# Side-chain substitutions in a minibinder against a Mesorhizobium NlpC/P60 protein

A protein surface that mixes aromatic, aliphatic and charged side chains poses a problem of chemical matching. A binder must cover the nonpolar groups without crowding them, while any polar group it takes out of water needs a new partner. This problem was examined with a 64-residue minibinder directed at an NlpC/P60 domain-containing protein from Mesorhizobium. All structures and effects described here came from computational prediction, and none was measured.

Target sequence: MNWAAPFVGIPDLSKGRSHAGADCWGLAMLVYREVKGLELPDYAAEYLSDRDHAEIGAIARREKAAARWRLVAEVKEFDLLLFVVARHDSHVGIHVGPGQMLHVVKDDHAKIGRYDAAPWAGRLVGAYRWVG

Starting binder sequence: MEEEFTKEEILEIAERNLRAALERIKKTGEPPSPAEILLFIVLLEHRPDSPVVREYSRYIREAQ

Predicted structure:
């Protein structure tokens, strides 16, 4: 909606975390920082070395133990939508309104799209609210 | 009329995707993406006893 407009058009960039470029997670980080004043974890920054696998495990256990993400039955603005993709990829979008999300896919630009239509319909793992 | 996946079917797909991520990590040494990390966190909550979730947890814990 109004808060989403400034993010439309950000080009896809692997590990990007700015308006010059963002991947799906980076886009969520920008939205939360700029609109909600919240800093989501930058998981990419914590696994840039050979020790990253152990740190990723510690991150996952910390997140679960603190219940930082809550599965929600009724999706609301800003909830993250987690999808599975047939090519063994996972994808994240930010809920904007009924059937609509802000997201960016590889080699494209951030846009508002439908998650209740192909290819996203039927691939939603769930909606997750940051509580932590 | 396109039929949506059930929650269990979605979780099964998610487990398959986590398996693929684990195999990629084992082969290449490259870390998972943030979306894959969230997927793991989600599966750890919903299916903590899943063989792939347990294997993923053990592999990451044992990695140097």
């Amino acid at each position: 909606m109004n808060w989403a407009a400034p993010f439309v058009g950000i080009p896809d960039l692997s590990k990007g975390r700015s308006h010059a470029g963002a991947d799906c997670w980076g886009l969520a980080m920008l939205v939360y920082r700029e609109v909600k004043g919240l800093e989501l974890p930058d998981y990419a920054a914590e696994y840039l070395s050979d020790r990253d696998h152990a740190e990723i495990g510690a991150i996952a256990r910390r997140e679960k133990a603190a219940a930082r993400w809550r599965l929600v039955a009724e999706v609301k603005e800003f909830d993250l939508l987690l999808f599975v993709v047939a090519r063994h990829d996972s994808h994240v979008g930010i809920h904007v309104g009924p059937g609509q999300m802000l997201h960016v896919v590889k080699d494209d630009h951030a846009k508002i799209g439908r998650y209740d239509a192909a290819p996203w319909a039927g691939r939603l793992v769930g909606a997750y609210r940051w509580v932590g | 009329m396109e039929e949506e996946f059930t929650k269990e079917e979605i979780l099964e797909i998610a487990e398959r995707n986590l398996r693929a991520a684990l195999e990629r990590i084992k082969k290449t040494g490259e870390p998972p993406s943030p979306a894959e990390i969230l997927l793991f966190i989600v599966l750890l909550e919903h299916r903590p006893d899943s063989p792939v979730v347990r294997e993923y947890s053990r592999y990451i814990r044992e990695a140097q």

Each mutant was built on, and compared with, the best design up to that point, termed the reference. Substitutions always refer to the binder. The first reference was the starting design, which could not be placed on the target with confidence.

## A14Y and E45D

With A14Y and E45D installed, the binder was predicted to be inferior to the reference. The mutant carried a large aromatic ring in helix 1 and a shorter acidic side chain in helix 2. Neither design had a reliable pose, so contacts could not explain the decline, and the pair was discarded.

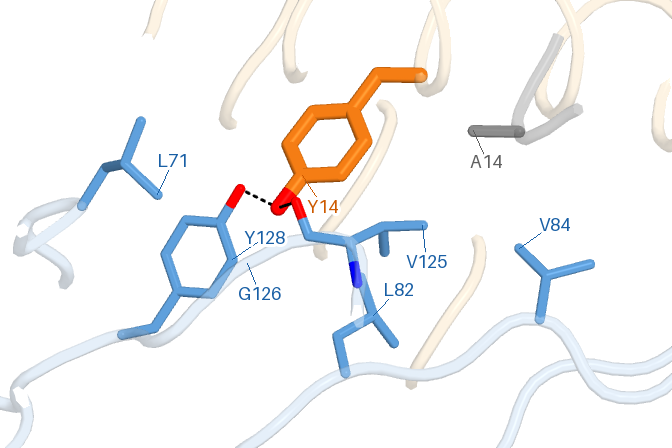
A14Y is shown with target L71, L82, V84, V125 and Y128, with the old side chain in gray, the new one in orange and target residues in blue. Dashes in these pictures mark polar contacts in a single prediction; a bond that most other predictions lack is treated as absent in the text.

## A63R

The A63R mutant engaged the target about as strongly as the reference in the prediction. A long, positively charged side chain in the loop at the binder's C terminus left the binding mode unresolved, and it was not retained.

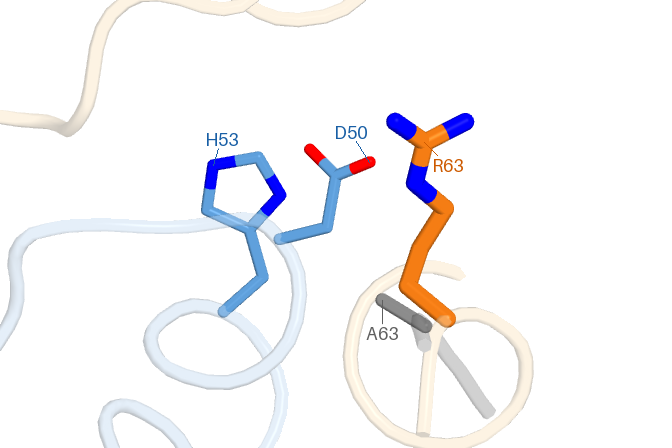
A63R is shown with target D50 and H53.

## N17D, P34D, V42L and A63L

Together, N17D, P34D, V42L and A63L were expected to leave affinity essentially intact. They added an acidic group to each of the first two helices and enlarged nonpolar side chains in helix 2 and the terminal loop. No dependable pose emerged from which to judge them individually, and the reference stood.

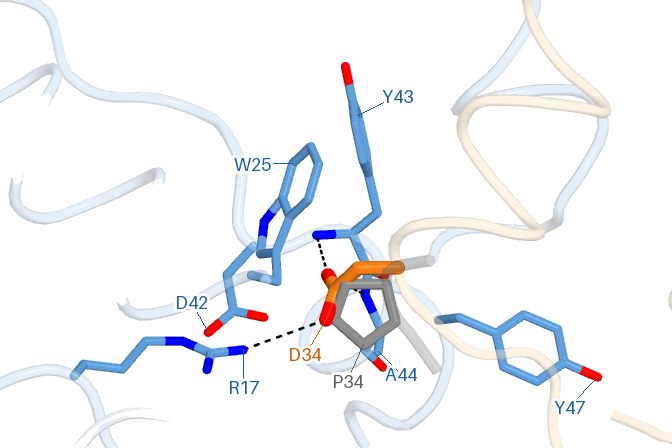
P34D is shown with target R17, W25, D42, Y43 and Y47.

## P31F and I41L

When P31F and I41L were applied, modelled binding stayed flat. An aromatic ring replaced a loop proline, and a helix 2 isoleucine became its differently branched isomer. The binder's position remained uncertain, and neither substitution was kept.

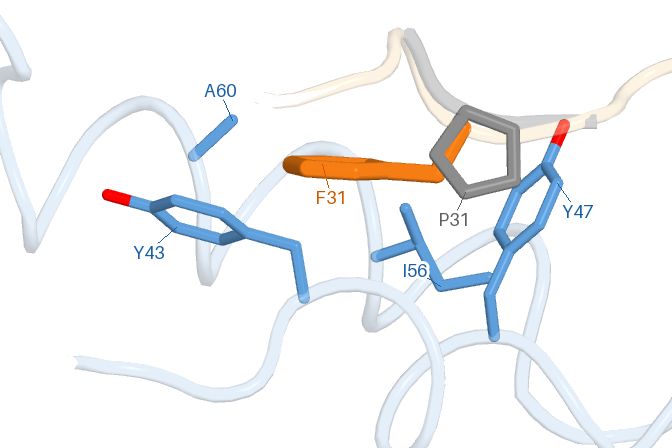
P31F is shown with target Y43, Y47, I56 and A60, with the old binder laid onto the new pose.

## A20Q

Under A20Q, the computed interaction was largely unaffected. Glutamine offered a hydrogen-bonding amide in helix 1, but no trustworthy placement resulted, and the starting design remained the reference.

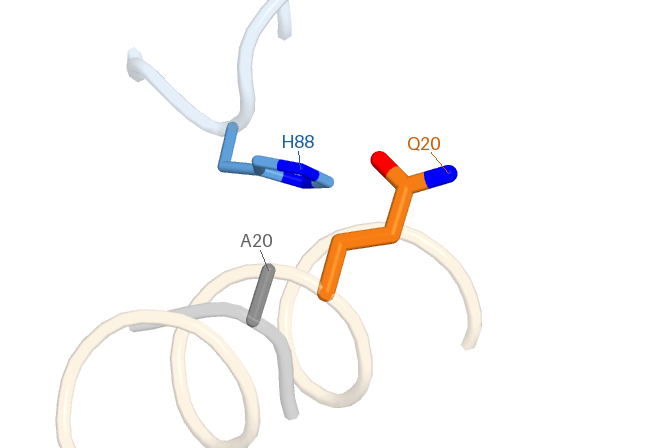
A20Q is shown with target H88.

## F5L

F5L was predicted to strengthen binding. Whereas the F5 design had no settled orientation, the mutant adopted one in which L5, in the binder's N-terminal loop, rested against target R123. Arginine has a nonpolar stretch beneath its charged tip, and a flexible leucine may have fitted it more easily than a rigid ring, although there were no earlier contacts for comparison. This mutant became the reference.

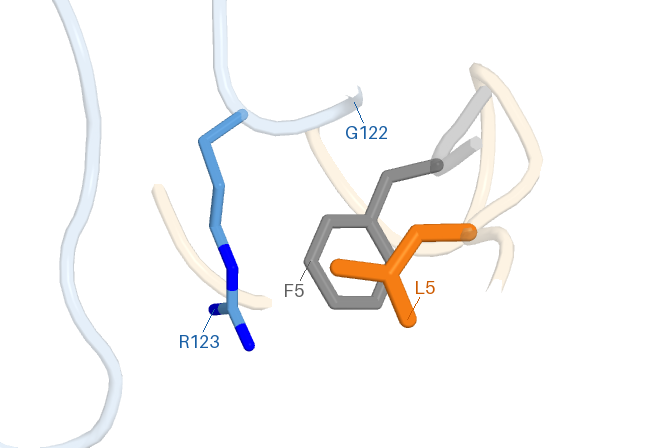
F5L is shown with target G122 and R123.

## A35I and F40H

Adding A35I and F40H, both in helix 2, gave a superior binder in the prediction. A35 had only grazed target L82 and V92, whereas I35 packed against C24, S90 and V92. F40 had lacked a consistent partner, and H40 merely brushed target R62. The pose shifted, bringing binder L38 onto target W25 while separating binder I37 from target A66 and binder A63 from target I59.

The larger branched side chain plausibly filled space that alanine had left empty, but its contribution could not be separated from that of the histidine. Both substitutions were carried forward.

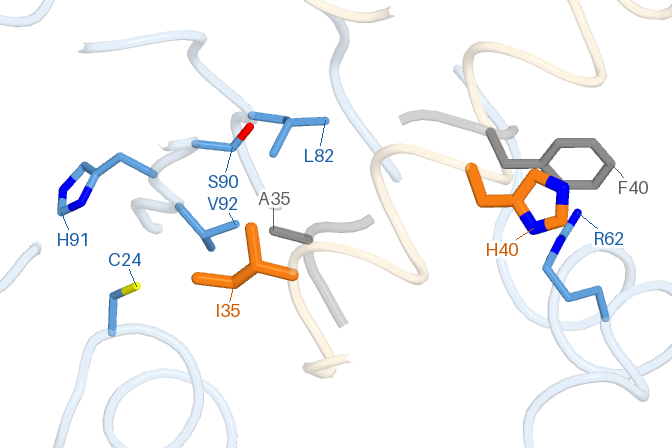
A35I and F40H are shown with target C24, R62, L82, S90 and V92.

## I60V and A63T

The mutant bearing I60V and A63T was computed to bind about as well as the reference. Shortening I60 in helix 3 removed its contact with target A60, and position 63 had no persistent partner as either alanine or threonine. Elsewhere, binder E4 settled against target G122. The lost contact was perhaps minor, or offset by the new one. The reference was unchanged.

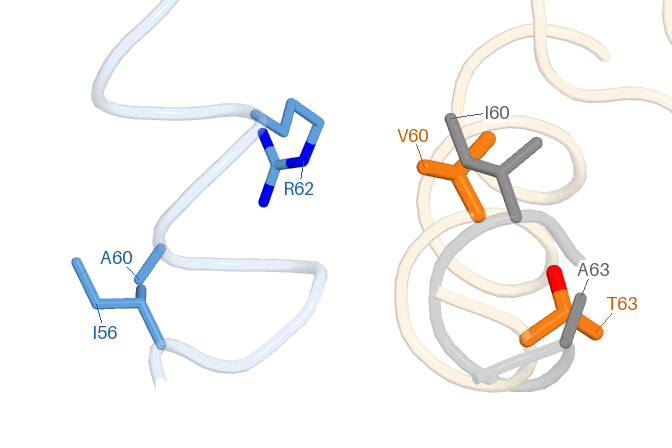
I60V and A63T are shown with target I56, A60 and R62.

## I13T

I13T was expected to lower affinity. Both residues at this helix 1 position packed against target V84, but threonine brought a hydroxyl to a hydrocarbon surface that could not hydrogen-bond with it, which probably carried a cost.

The effects also reached helix 2. Binder L38 lost its packing and backbone hydrogen bond with target Y128, and binder L39 left target L82. A new hydrogen bond from binder K7 to the backbone of target V125, and packing of binder V42 on target L82, apparently did not compensate. The substitution was rejected.

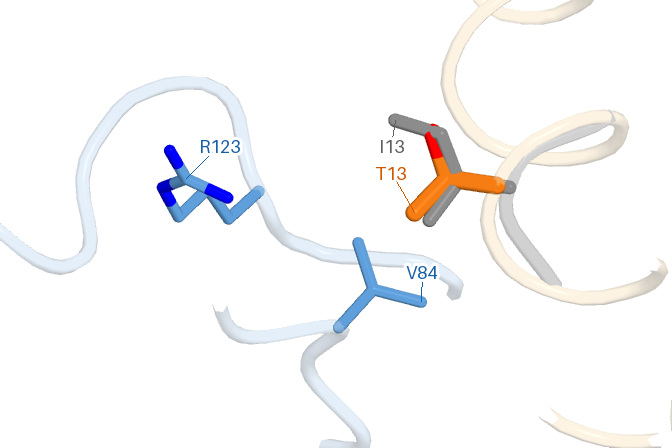
I13T is shown with target V84 and R123.

## I10M and L38W

When I10M and L38W were introduced, predicted binding went down. In helix 1, M10 kept the isoleucine's contact with target V125 and added L124. In helix 2, L38 had packed against target W25, W69 and Y128, with a backbone hydrogen bond to Y128. W38 kept that packing and also reached Y43, L80, L82 and V92, but the hydrogen bond disappeared.

The pose changed as well. Binder I41 moved from target Y128 to Y43, while binder L39 and V42 lost target L82 and L71, respectively. The bulky indole may have gained its contacts by displacing its neighbours, though an effect of methionine could not be excluded. Neither substitution was kept.

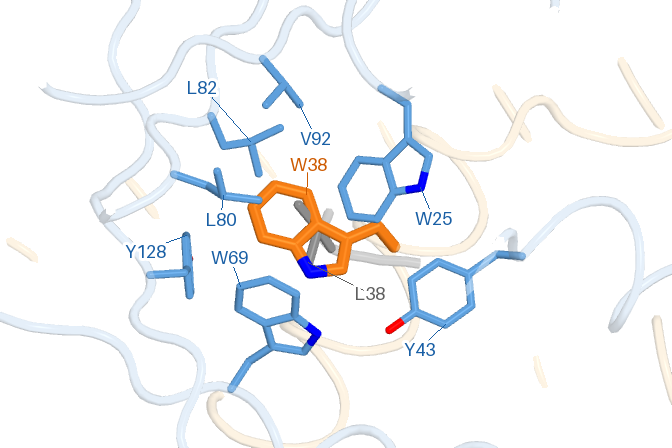
L38W is shown with target W25, Y43, W69, L80, L82, V92 and Y128.

## P31R and V42L

Under P31R and V42L, the modelled interaction was neither favoured nor disfavoured. Loop residue P31 had lain against target I56, and R31 lay against L48 instead. In helix 2, leucine met the same target residues as valine, L71 and V125, suggesting that the extra bulk offered little. The reference was retained.

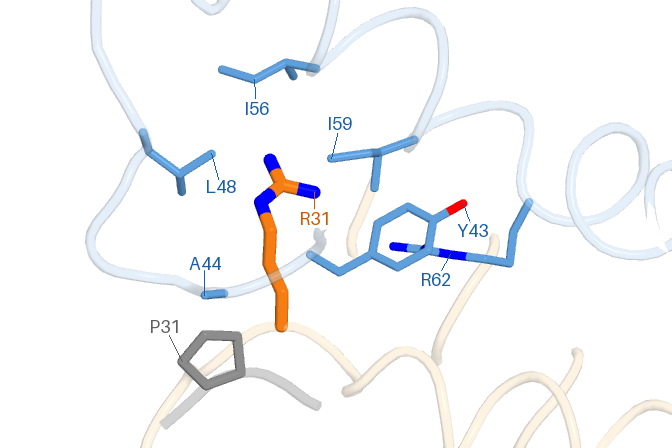
P31R is shown with target Y43, L48, I56, I59 and R62.

## L38A

L38A was predicted to weaken binding severely. The leucine had sat among target W25, W69 and Y128, and with only a methyl group in its place the binder could no longer be positioned reliably. Alanine has the same backbone groups as leucine, so the side chain's nonpolar packing was probably what secured helix 2 and supported the backbone hydrogen bond to Y128. L38 stayed in the reference.

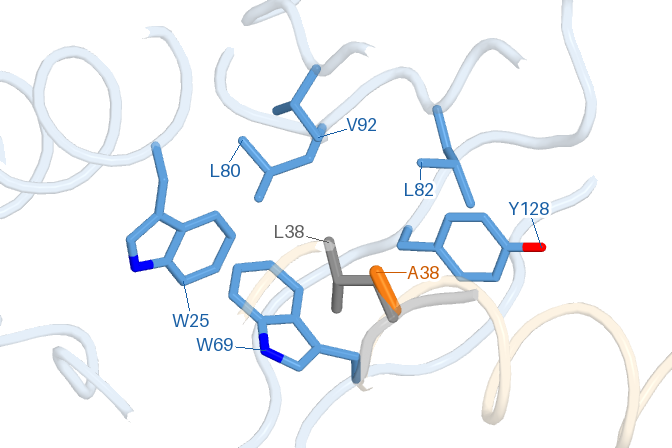
L38A is shown with target W25, W69, L80, L82, V92 and Y128.

## N17Q

With N17Q in helix 1, the binder was computed to be superior. N17 had packed on target H88 and hydrogen-bonded to the backbone of D89. Q17 instead formed hydrogen bonds with the H88 backbone and with S90. The pose adjusted, with binder I10 gaining target V84 and binder L38 losing target W25.

Glutamine carries the same amide as asparagine on a chain longer by one methylene, and this reach may have allowed better geometry against the target's polar groups. The mutant became the reference.

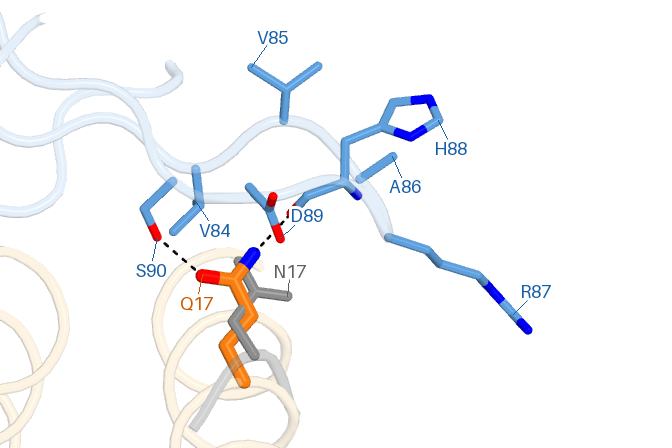
N17Q is shown with target A86, R87, H88, D89 and S90.

## L38S and I60R

The mutant combining L38S and I60R engaged the target far less strongly than the reference in the prediction. L38 had packed on target W69 and Y128 and hydrogen-bonded to the latter through its backbone, while I60 had only skimmed target I59. The mutant had no credible pose. A small, polar serine was the likelier cause, since L38A alone had produced a similar collapse, but I60R was not tested separately. Both were discarded.

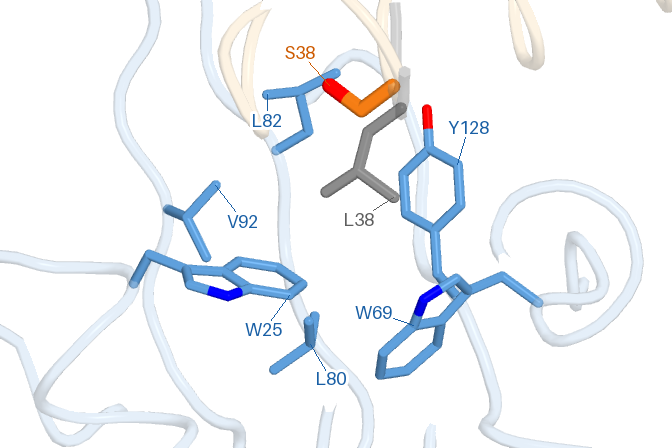
L38S is shown with target W25, W69, L82 and Y128, with the mutant laid onto the earlier design's pose.

## I10V, I13V, V42A and A63M

The combination of I10V, I13V, V42A and A63M was expected to raise affinity. The valines preserved the isoleucines' contacts, V10 with target V84, R123 and V125, and V13 with V84. A42 only lightly touched target L71, V125 and Y128, where V42 had packed on the first two. M63, like alanine, just grazed target I59. Binder L5 gained a backbone-to-backbone hydrogen bond with target G122, and binder Q17 gained packing on target H88 and a hydrogen bond to the D89 backbone.

Smaller side chains may have let helix 1 sit closer, although no single substitution could be credited. Valine is similar in size to threonine, so its acceptance at position 13 suggested that polarity had been the difficulty with I13T. All four substitutions were adopted.

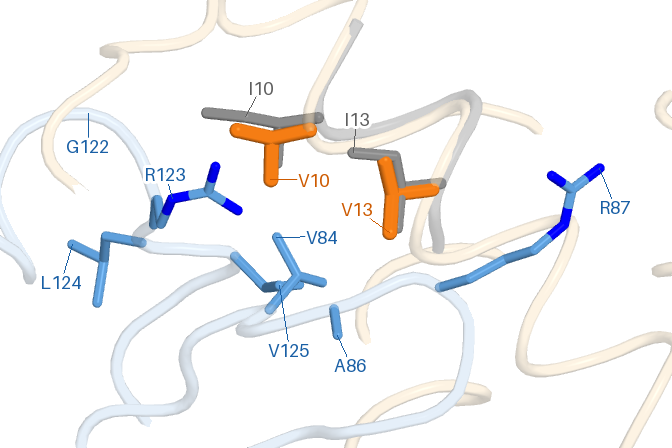
I10V and I13V are shown with target V84, G122, R123 and V125.

## P34A

When P34A was applied, modelled binding fell. Both proline and alanine packed against target W25 and Y43, so the contacts alone did not explain the result. The proline ring may have fitted the aromatic faces better or stiffened the start of helix 2. P34D had shown no such cost, but it came with other substitutions in a binder that had no defined pose to disturb. Proline was retained.

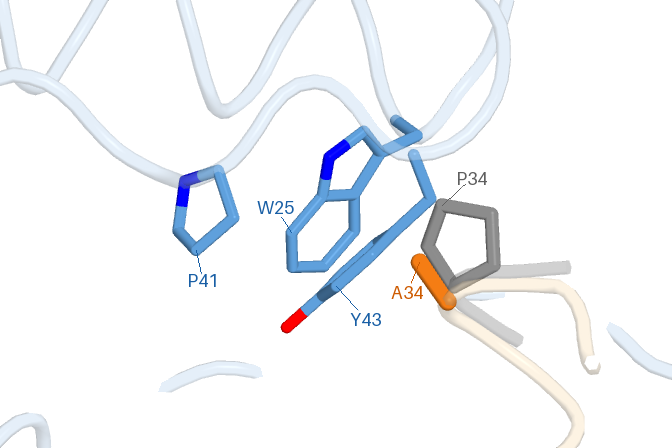
P34A is shown with target W25, P41 and Y43.

## The resulting design and the requirements of the site

The best design overall carried F5L, I10V, I13V, N17Q, A35I, F40H, V42A and A63M. It was predicted to bind far better than the starting design, with a confidently modelled interface.

Final binder sequence: MEEELTKEEVLEVAERQLRAALERIKKTGEPPSPIEILLHIALLEHRPDSPVVREYSRYIREMQ

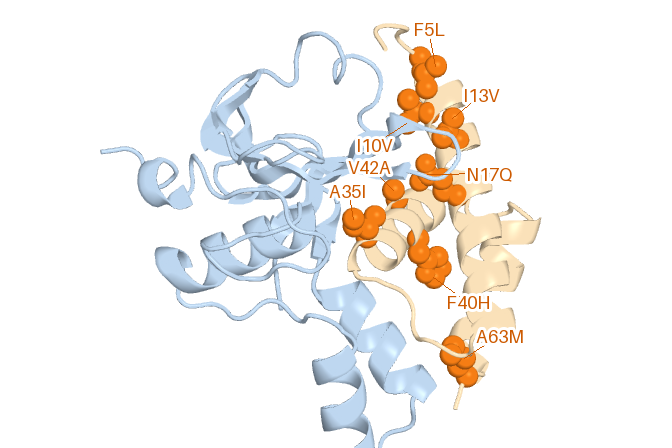
The whole final complex is shown with the target in pale blue, the binder in pale orange and side chains that differ from the start as orange spheres.

The predictions favoured a largely nonpolar face on helix 2, centred on L38 against target W69 and Y128, with a backbone hydrogen bond to Y128. Around it, binder P34 met target W25 and Y43, I35 met V92, I37 met Y43, L39 met L82, I41 met A66 and Y128, and E45 rested on L71.

On helix 1, they favoured compact hydrophobic side chains at positions 10 and 13 over target V84, and a glutamine at 17 that hydrogen-bonded to target S90 and the backbones of A86 and D89. Near the N terminus, leucine at 5 packed on target R123 and bonded to the G122 backbone, binder E4 lay against target A121 and G122, and binder K7 bonded to the backbone of target V125.

The predictions argued most strongly against a small side chain at binder position 38, and also against a hydroxyl at 13 and alanine at 34. Tryptophan at 38 was disfavoured in the one combination tested, despite touching more of the target. Overall, they favoured side chains sized to preserve their neighbours' packing, with polar groups placed where the target offered hydrogen-bonding partners.